# Recognition of the UPF0235 protein DSOUD_2464 by a minibinder

The target, the bacterial UPF0235 protein DSOUD_2464, has this sequence: MAPWLHAAEGGVTIDLFVQPRASKNQIVGVQGDELKVRLTSPPVDGAANKLCGEYFAKLFGVAKGEVTLVAGERSRHKRLLVRGMTVDEVLRAVDIP

The 85-residue minibinder starts as: NKLEELFIELAKLQFKFSDKNYQKIKEEFLKKQGFSKKVLQLYNDIYDDFFEQYYDKNPEDAVPGAPDSKKVEKEFKEFIKKKLQ

Co-folded model of the target and the binder:
């Protein structure tokens, strides 16, 4: 069971806890009901939000426009909508250490 | 100690380019000083540990705003010194 991942119309939603200003972009595990991700960007001017979308689009092999931030623009607690993916496809793509 | 001085210089470099990941530049700096990629990994582990703790204690600095980057850099340098004692 993946508490951070939910089926949605046309794709999935992913609940994230983002640590900005990290040494590298990396999924580091599950924290509570959220997927914890480190991103290298500082927490200024939406840079973390943009990098977050780019990171997951590349991970899933989908166009950047298929990954939309739907909650948490100004929070470390974020929700992404990823179109064109199923729950099972996301689970296969996300390797939690 | 020589490792502490090295990590302080890496921190200065890191904060000069804080909106970018200069992993390659840091590796070349360490290679020039005669240190391996394993030393860079130790630095990165300390860096990640610091910011995880810092943002947990200062959550307002982890969201868009105008954080005091000089304050954070000073605190990180002190954290390096503590970790390497």
């Amino acid at each position: 069971m993946a508490p951070w991942l939910h089926a949605a119309e046309g794709g999935v939603t992913i609940d994230l806890f983002v640590q900005p200003r990290a040494s590298k972009n990396q999924i580091v595990g599950v924290q509570g009901d959220e997927l914890k991700v480190r991103l290298t960007s500082p927490p200024v001017d939406g840079a973390a939000n943009k990098l977050c979308g780019e990171y997951f689009a590349k991970l899933f092999g989908v166009a950047k426009g298929e990954v939309t931030l739907v909650a948490g623009e100004r929070s470390r607690h974020k929700r992404l909508l990823v179109r064109g993916m199923t729950v099972d496809e996301v689970l296969r793509a996300v390797d939690i250490p | 100690n020589k490792l502490e001085e090295l990590f302080i210089e890496l921190a200065k470099l890191q904060f000069k380019f804080s909106d970018k990941n200069y992993q390659k530049i840091k590796e070349e700096f360490l290679k020039k000083q005669g240190f391996s990629k394993k030393v860079l990994q130790l630095y990165n582990d300390i860096y990640d540990d610091f910011f995880e703790q810092y943002y947990d204690k200062n959550p307002e600095d982890a969201v868009p705003g105008a954080p005091d980057s000089k304050k954070v850099e000073k605190e990180f340098k002190e954290f390096i010194k503590k970790k390497l004692q």

The site comprises three target loops, Pro20 to Lys24, Thr40 to Val44 and Arg74 to Arg76, beside strand residues Phe17, Gln19, Lys36 and Arg38. It is rich in positive charge. The binder's helix 3 lies along the first loop and the strands, while helix 4 reaches the last loop.

All structures and binding effects described here are computed predictions, and none has been measured. Every substitution is in the binder. Each mutant is compared with the parent sequence, the best design up to that point, and replaces it only if predicted to be better.

## Helix 3 and the Arg21 loop

The first mutant pairs Phe15Met with Tyr55Arg. In helix 1, Phe15 only grazes target Arg21, whereas Tyr55 in helix 3 rests on target Pro20 and Arg21 and hydrogen-bonds to the latter. The pair is predicted to be very harmful, leaving no reliable binding arrangement. Placing an arginine beside target Arg21 may cause repulsion, although Met15 could also contribute.

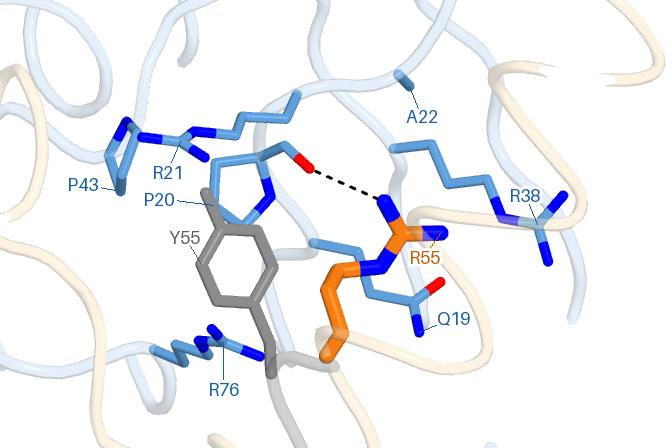
Tyr55Arg near target Pro20, Arg21 and Arg76, with the old side chain gray, the new one orange and target residues blue. Dashes in these pictures mark polar contacts in a single prediction; a bond that most other predictions lack is treated as absent in the text.

Asn21Tyr, Asp48His and Phe51Pro come next. Loop residue Asn21 has no lasting target contact. In helix 3, Asp48 hydrogen-bonds to the side chain and backbone of target Ser23, and Phe51 lies against target Arg21. This combination, too, is predicted to be severely harmful, and the binder cannot be placed with confidence. Proline probably distorts the helix, and histidine may not reproduce the aspartate's bonds.

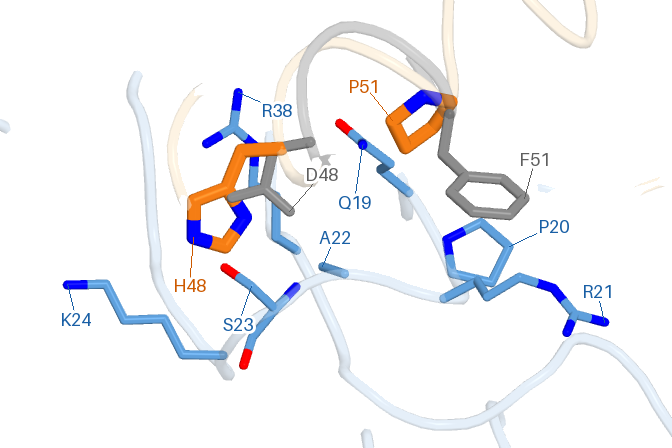
Asp48His and Phe51Pro, overlaid on the parent's pose, near target Arg21, Ser23 and Arg38.

Asp19Gly alone removes a loop side chain that has no regular partner on the target. It is predicted to be harmless, with no gain. Gly19 brushes target Pro42, and binder Val63 loses touch with target Ser75. The aspartate appears dispensable, but the parent sequence stays.

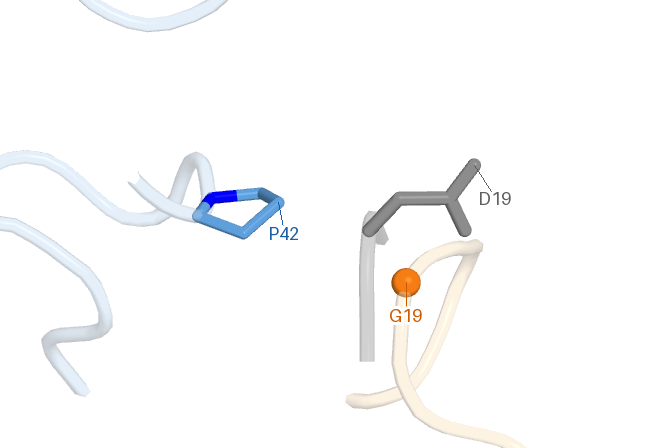
Asp19Gly beside target Pro42.

Glu52Gly is combined with Asp61Glu. From helix 3, Glu52 leans on target Gln19 and forms salt bridges with target Lys36 and Arg38; Asp61 in helix 4 just reaches target Pro43. The mutant is predicted to be harmless and is not retained. Gly52 barely meets Gln19, and Glu61 remains marginal. The lost bridges seem to be worth little, perhaps because ordering a long, exposed glutamate offsets their attraction.

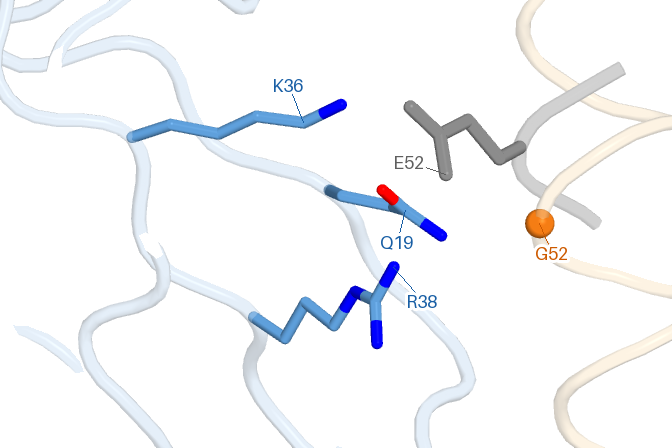
Glu52Gly facing target Gln19, Lys36 and Arg38.

Asn21Phe, Phe51Asp and Tyr55Glu alter the noncontacting loop asparagine and two rings that lie against target Arg21. The predicted effect is strongly harmful, with no dependable pose. Although acids complement arginine's charge, they plausibly cannot replace the rings' cover of its hydrocarbon stem and of neighboring target Pro20.

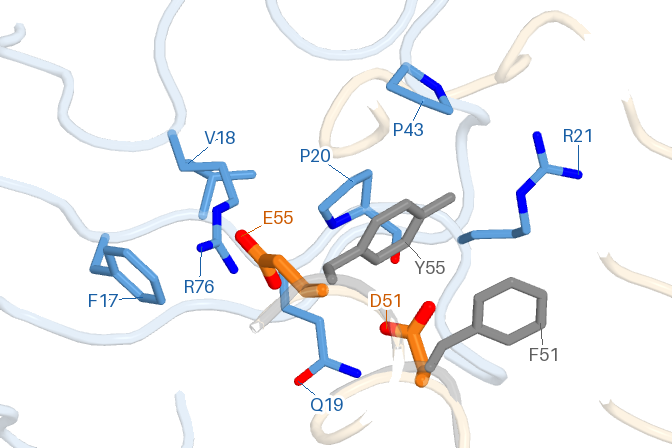
Tyr55Glu and Phe51Asp, superposed on the parent's pose, near target Gln19, Pro20 and Arg21.

Asp48Met, Ala62Arg and Pro64Glu span helices 3 and 4. Asp48 bonds to target Ser23, Ala62 nestles against target Pro20 and Arg76, and Pro64 contacts target Arg74, also through a backbone hydrogen bond. Together they are predicted to be highly harmful, and no convincing complex forms. Methionine cannot match the aspartate's hydrogen bonding, and Arg62 would bring bulk and positive charge toward Arg76. Either could explain the loss.

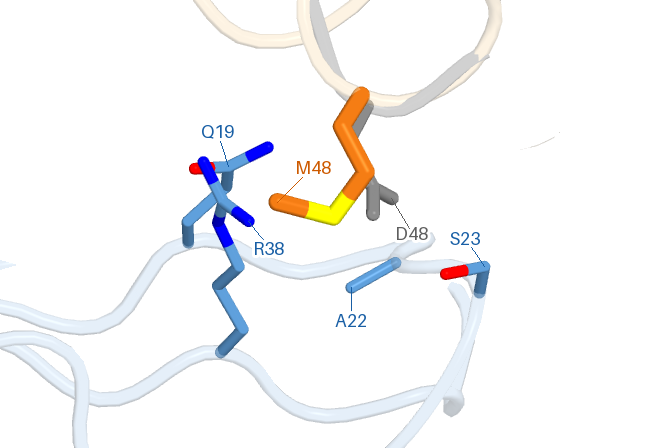
Asp48Met, laid onto the parent's pose, near target Ala22, Ser23 and Arg38.

## The strands and helix 4

Glu52Asn, on its own, replaces the glutamate that bridges to target Lys36 and Arg38. The substitution is predicted to be helpful and enters the parent sequence. Asn52 hydrogen-bonds to target Gln19 and Arg38, and binder Phe15 settles against target Arg21. A shorter polar side chain seems to fit this patch better, even without a charge.

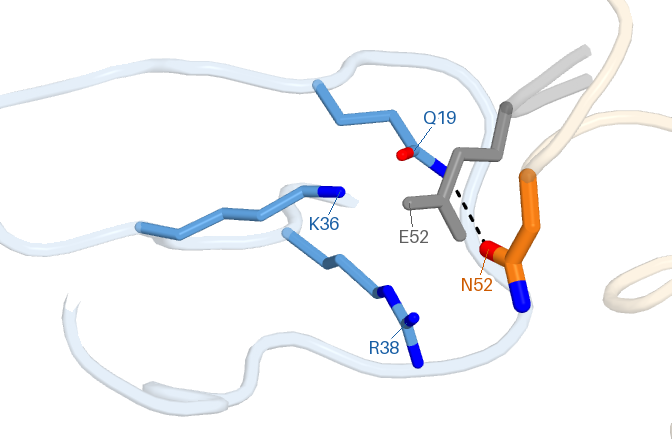
Glu52Asn with target Gln19, Lys36 and Arg38.

In helix 4, Pro59Ile and Asp61Thr change residues that only skim target Arg76 and Pro43, respectively. They are predicted to be very harmful, and the binder's placement becomes uncertain. Such faint contacts do not explain the result. Two beta-branched residues, one replacing a proline, may upset this short helix.

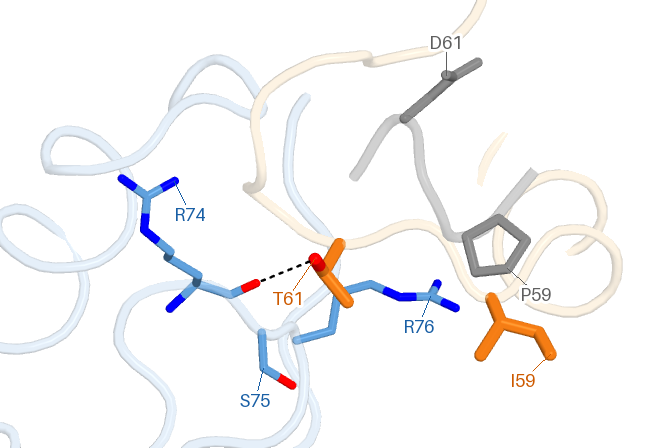
Pro59Ile and Asp61Thr near target Arg74, Ser75 and Arg76.

The next mutant carries Tyr47Trp, Asn52Leu and Asp61Ser. Tyr47 in helix 3 covers target Arg21, Ala22 and Ser23 and hydrogen-bonds to the Arg21 backbone. Asn52 bonds to target Gln19 and Arg38, while Asp61 grazes target Pro43. The set is predicted to be harmless, so the parent sequence stands. Trp47 reproduces the tyrosine's contacts, as suits another aromatic hydrogen-bond donor, while Leu52 and Ser61 hardly touch the target. The contacts leave unexplained why losing the Asn52 bonds carries no net cost.

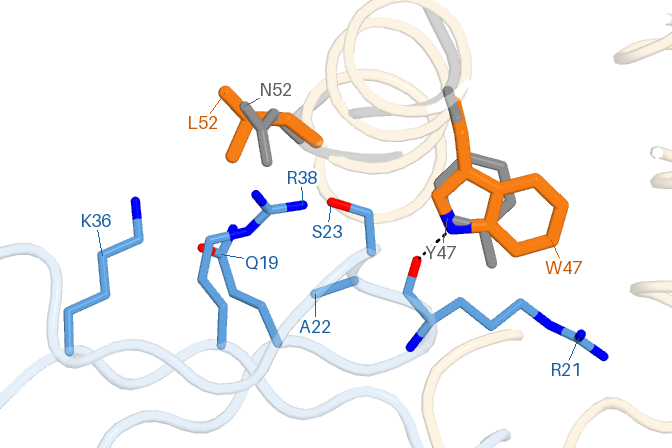
Tyr47Trp and Asn52Leu with target Gln19, Arg21, Ala22, Ser23 and Arg38.

Asn52Asp and Pro64Asp put acids in place of the asparagine bonded to target Gln19 and Arg38 and the proline lying on target Arg74. The pair is predicted to be helpful, and both are kept. Asp52 forms a salt bridge with target Lys36, and Asp64 with Arg74. Binder Asp48 gains a backbone hydrogen bond to Gln19 and contact with Arg38, while binder Phe15, Tyr47 and Tyr55 each loosen their hold on target Arg21. Short acids probably suit these basic patches, though the credit cannot be divided.

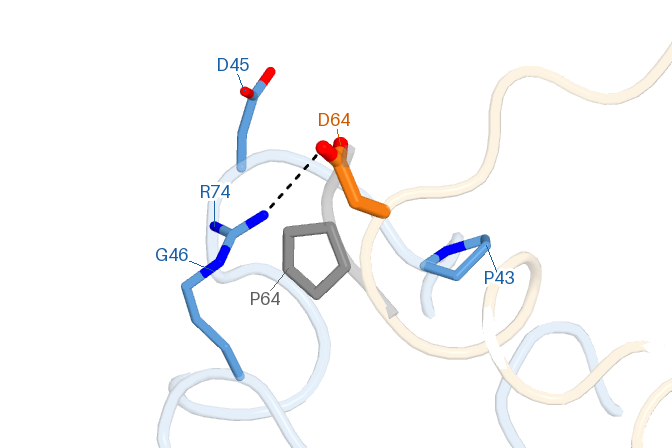
Pro64Asp near target Pro43, Asp45 and Arg74.

## Around target Arg21 and Pro42

Asp19Gly returns, now with Tyr22Val in helix 2. Here Asp19 lightly touches target Thr40, and Tyr22 has no persistent contact. This mutant is predicted to be helpful and becomes the parent sequence. Neither new residue holds a steady contact, so the interface offers no direct explanation. Smaller side chains may let the binder's loop settle more easily. Asp19Gly was neutral alone, but in a different background, so Val22 cannot be singled out.

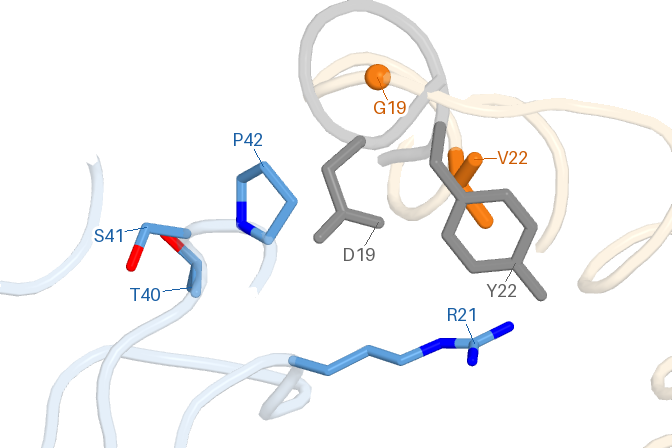
Asp19Gly and Tyr22Val near target Arg21, Thr40, Ser41 and Pro42.

Tyr47Ser and Tyr55Val shrink two rings of helix 3. Tyr47 bonds to the target's Arg21 backbone and touches Ala22; Tyr55 rests on target Pro20 and Arg21, with a backbone hydrogen bond to Arg76. Prediction marks the pair as severely harmful, with no credible docking. Serine is probably too short to stand in for Tyr47, and valine offers neither a broad face nor a polar group.

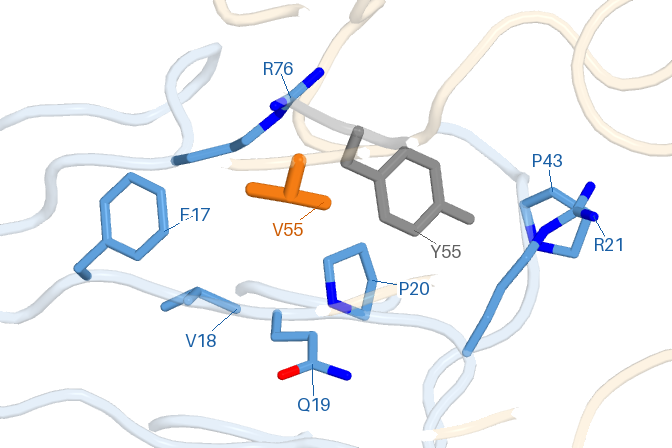
Tyr55Val near target Gln19, Pro20, Arg21 and Arg76.

Phe15Met, Gln41Ile and Val63Gly follow. Phe15 and the helix 3 residue Gln41 make glancing contact with target Arg21 and Lys24, respectively, and Val63 sits against target Arg74 and Ser75. The trio is predicted to be strongly harmful, yielding no trustworthy pose. Glycine removes packing and may loosen helix 4. However, Met15 has now appeared in two disrupted mutants and could be weakening the binder's fold.

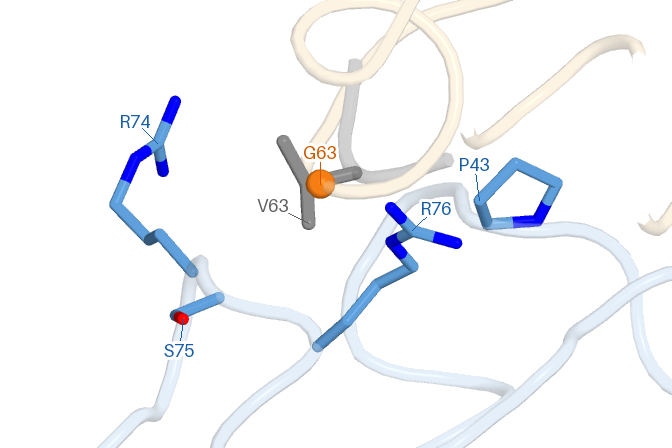
Val63Gly beside target Arg74, Ser75 and Arg76.

Ser18Met, Tyr55Asn and Ser69Glu change two serines without stable target contacts, in a loop and in helix 5, and the tyrosine on target Pro20 and Arg21. The three are predicted to be helpful and are carried forward. Met18 lies against target Arg21, Ser41 and Pro42, and Glu69 forms a salt bridge with Arg21. Asn55 still touches Pro20 and hydrogen-bonds to its backbone, to target Gln19 and to Arg21. Binder Gln14 also gains bonds to the target backbone at Ala22 and Ser23.

The compact, neutral amide may supply a bonding geometry that arginine, glutamate and valine cannot, while Met18 and Glu69 perhaps take over the ring's hold on Arg21. No mutant separates these contributions.

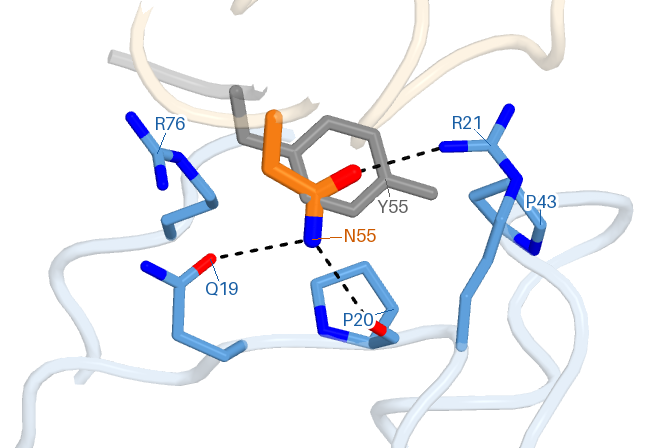
Tyr55Asn with target Gln19, Pro20, Arg21 and Arg76.

Tyr47Leu, Ala62Tyr and Ala66Trp are tested together. Tyr47 covers target Arg21 through Ser23, Ala62 fits against target Pro20 and Arg76, and loop residue Ala66 grazes Arg21. The result is predicted to be very harmful, and the complex is no longer well defined. Leucine cannot donate the tyrosine's hydrogen bond, and large rings may not fit where the alanines sit.

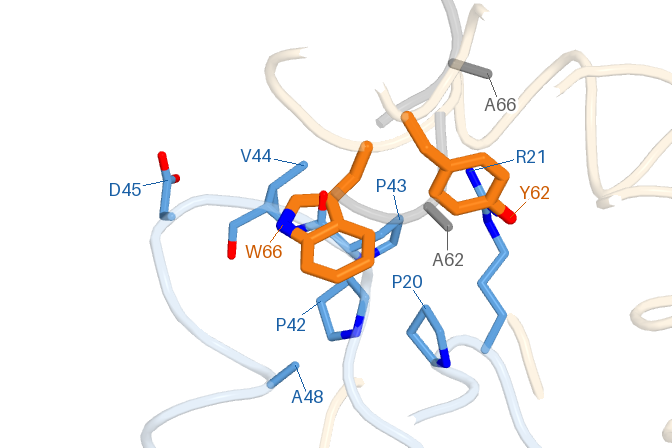
Ala66Trp and Ala62Tyr, overlaid on the parent's pose, near target Pro20, Arg21 and Pro43.

## The Lys24 and Arg74 flanks

Gln23Glu in helix 2 accompanies Phe51Met; the old residues lie on target Lys24 and Arg21, respectively. The pair is predicted to be harmless and is not adopted. Met51 keeps the Arg21 contact, suggesting that nonpolar surface suffices without a ring. Glu23 only skims target Ser23 and Lys24, binder Gln14 loses its hold on Ser23, and binder Met18 leaves target Ser41.

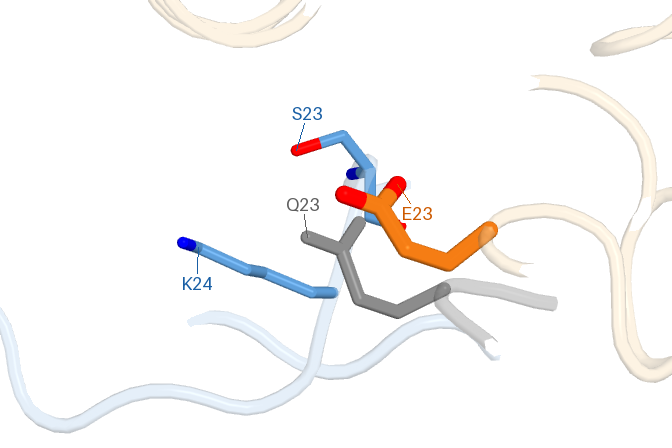
Gln23Glu near target Ser23 and Lys24.

The same two substitutions are then joined by Phe76Ala, at a helix 5 position with no steady target contact. This version is predicted to be helpful, and all three enter the parent sequence. Glu23 rests on target Lys24 and Met51 on Arg21, although binder Gln14 still loses its bond to the target's Ser23 backbone. Comparison with the preceding mutant points to Ala76 in this background. It makes no lasting target contact either, so it presumably acts through the packing of the binder's own helices.

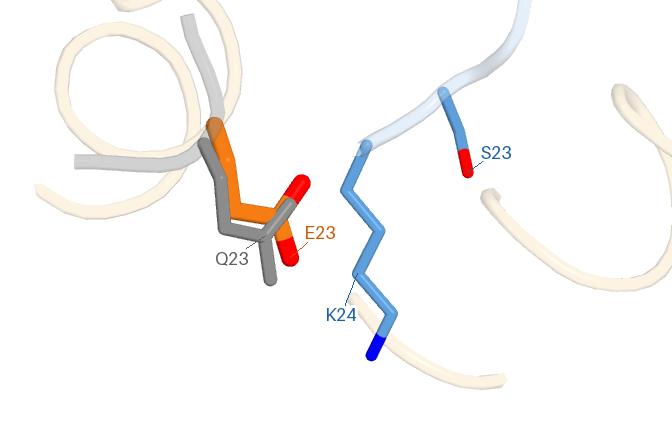
Gln23Glu with target Ser23 and Lys24.

Glu23Asp shortens the acid that touches target Lys24. The change is predicted to be harmless and is left out. Asp23 maintains the contact, while binder Gln14 slips off target Ser23. Side-chain length appears to matter little here.

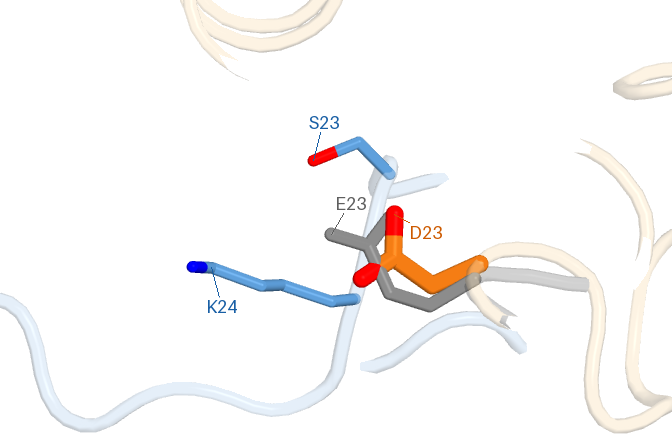
Glu23Asp beside target Ser23 and Lys24.

Asn55Glu and Asp64Trp replace the asparagine bonded to target Gln19, Pro20, Arg21 and Arg76 and the aspartate paired with target Arg74. They are predicted to be highly harmful and are discarded. Glu55 bonds to Gln19 and forms a salt bridge with Arg76, but gives up Pro20 and Arg21, and binder Asp56 loses its own links to Gln19 and Arg76. Binder Asp52 trades packing against Gln19 for a hydrogen bond. Trp64 lies on target Pro43, Val44 and Ala48, without the Arg74 bridge. The new contacts apparently fail to repay the disrupted polar network.

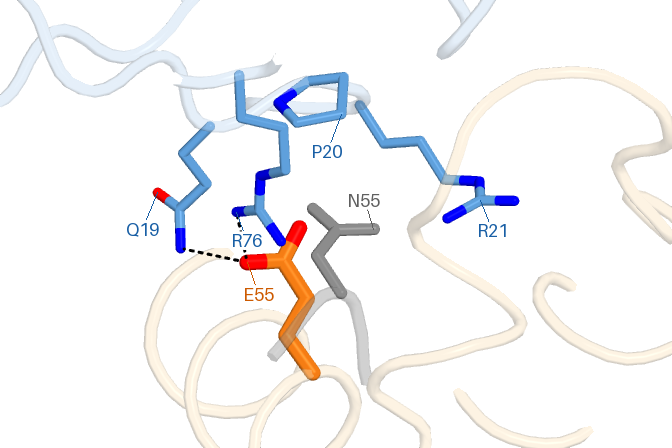
Asn55Glu with target Gln19, Pro20, Arg21 and Arg76.

## The complete interface

The best design is the mutant that introduced Phe76Ala: NKLEELFIELAKLQFKFMGKNVEKIKEEFLKKQGFSKKVLQLYNDIYDDFMDQYNDKNPEDAVDGAPDEKKVEKEAKEFIKKKLQ

It carries Ser18Met, Asp19Gly, Tyr22Val, Gln23Glu, Phe51Met, Glu52Asp, Tyr55Asn, Pro64Asp, Ser69Glu and Phe76Ala. It is predicted to bind far better than the starting design, with a confidently modelled interface.

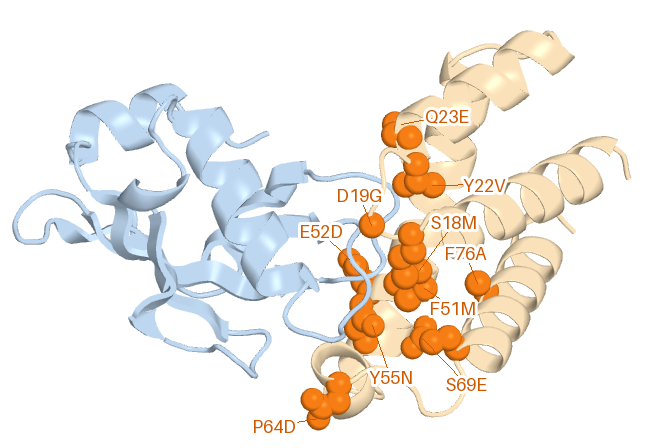
The final complex, with the target pale blue, the binder pale orange and side chains that differ from the start as orange spheres.

The predictions favor a binder that surrounds target Arg21 and bonds to the backbone of its loop. This calls for an aromatic donor, tyrosine or tryptophan, at binder position 47 and a nonpolar residue, phenylalanine or methionine, at 51. Asparagine at 55 is favored in company with Met18 and Glu69. Binder Gln14, Asn44 and Asp48 hold the loop at target Ala22 and Ser23.

Around this center, the modelled interface favors short acids: binder Asp48 and Asp52 toward target Arg38, Asp52 also toward Lys36, Asp56 toward Arg76 and Asp64 toward Arg74. Position 52 tolerates other residues, as do 23 and 61. Binder Ala62 and Val63 provide compact packing against target Pro20 and the Arg74 to Arg76 loop. Smaller residues at 19, 22 and 76 also accompany predicted gains, and in the final model binder Gly19 and Val22 meet target Thr40.

The predictions disfavor designs with arginine, glutamate or valine at 55, proline or aspartate at 51, serine or leucine at 47, bulk at 62 or 66, or the loss of Asp48, Pro59 or Val63. These warnings all come from combined substitutions, so individual blame is uncertain. Negative charge appears useful on this basic target only where it preserves the close fit around Pro20 and Arg21.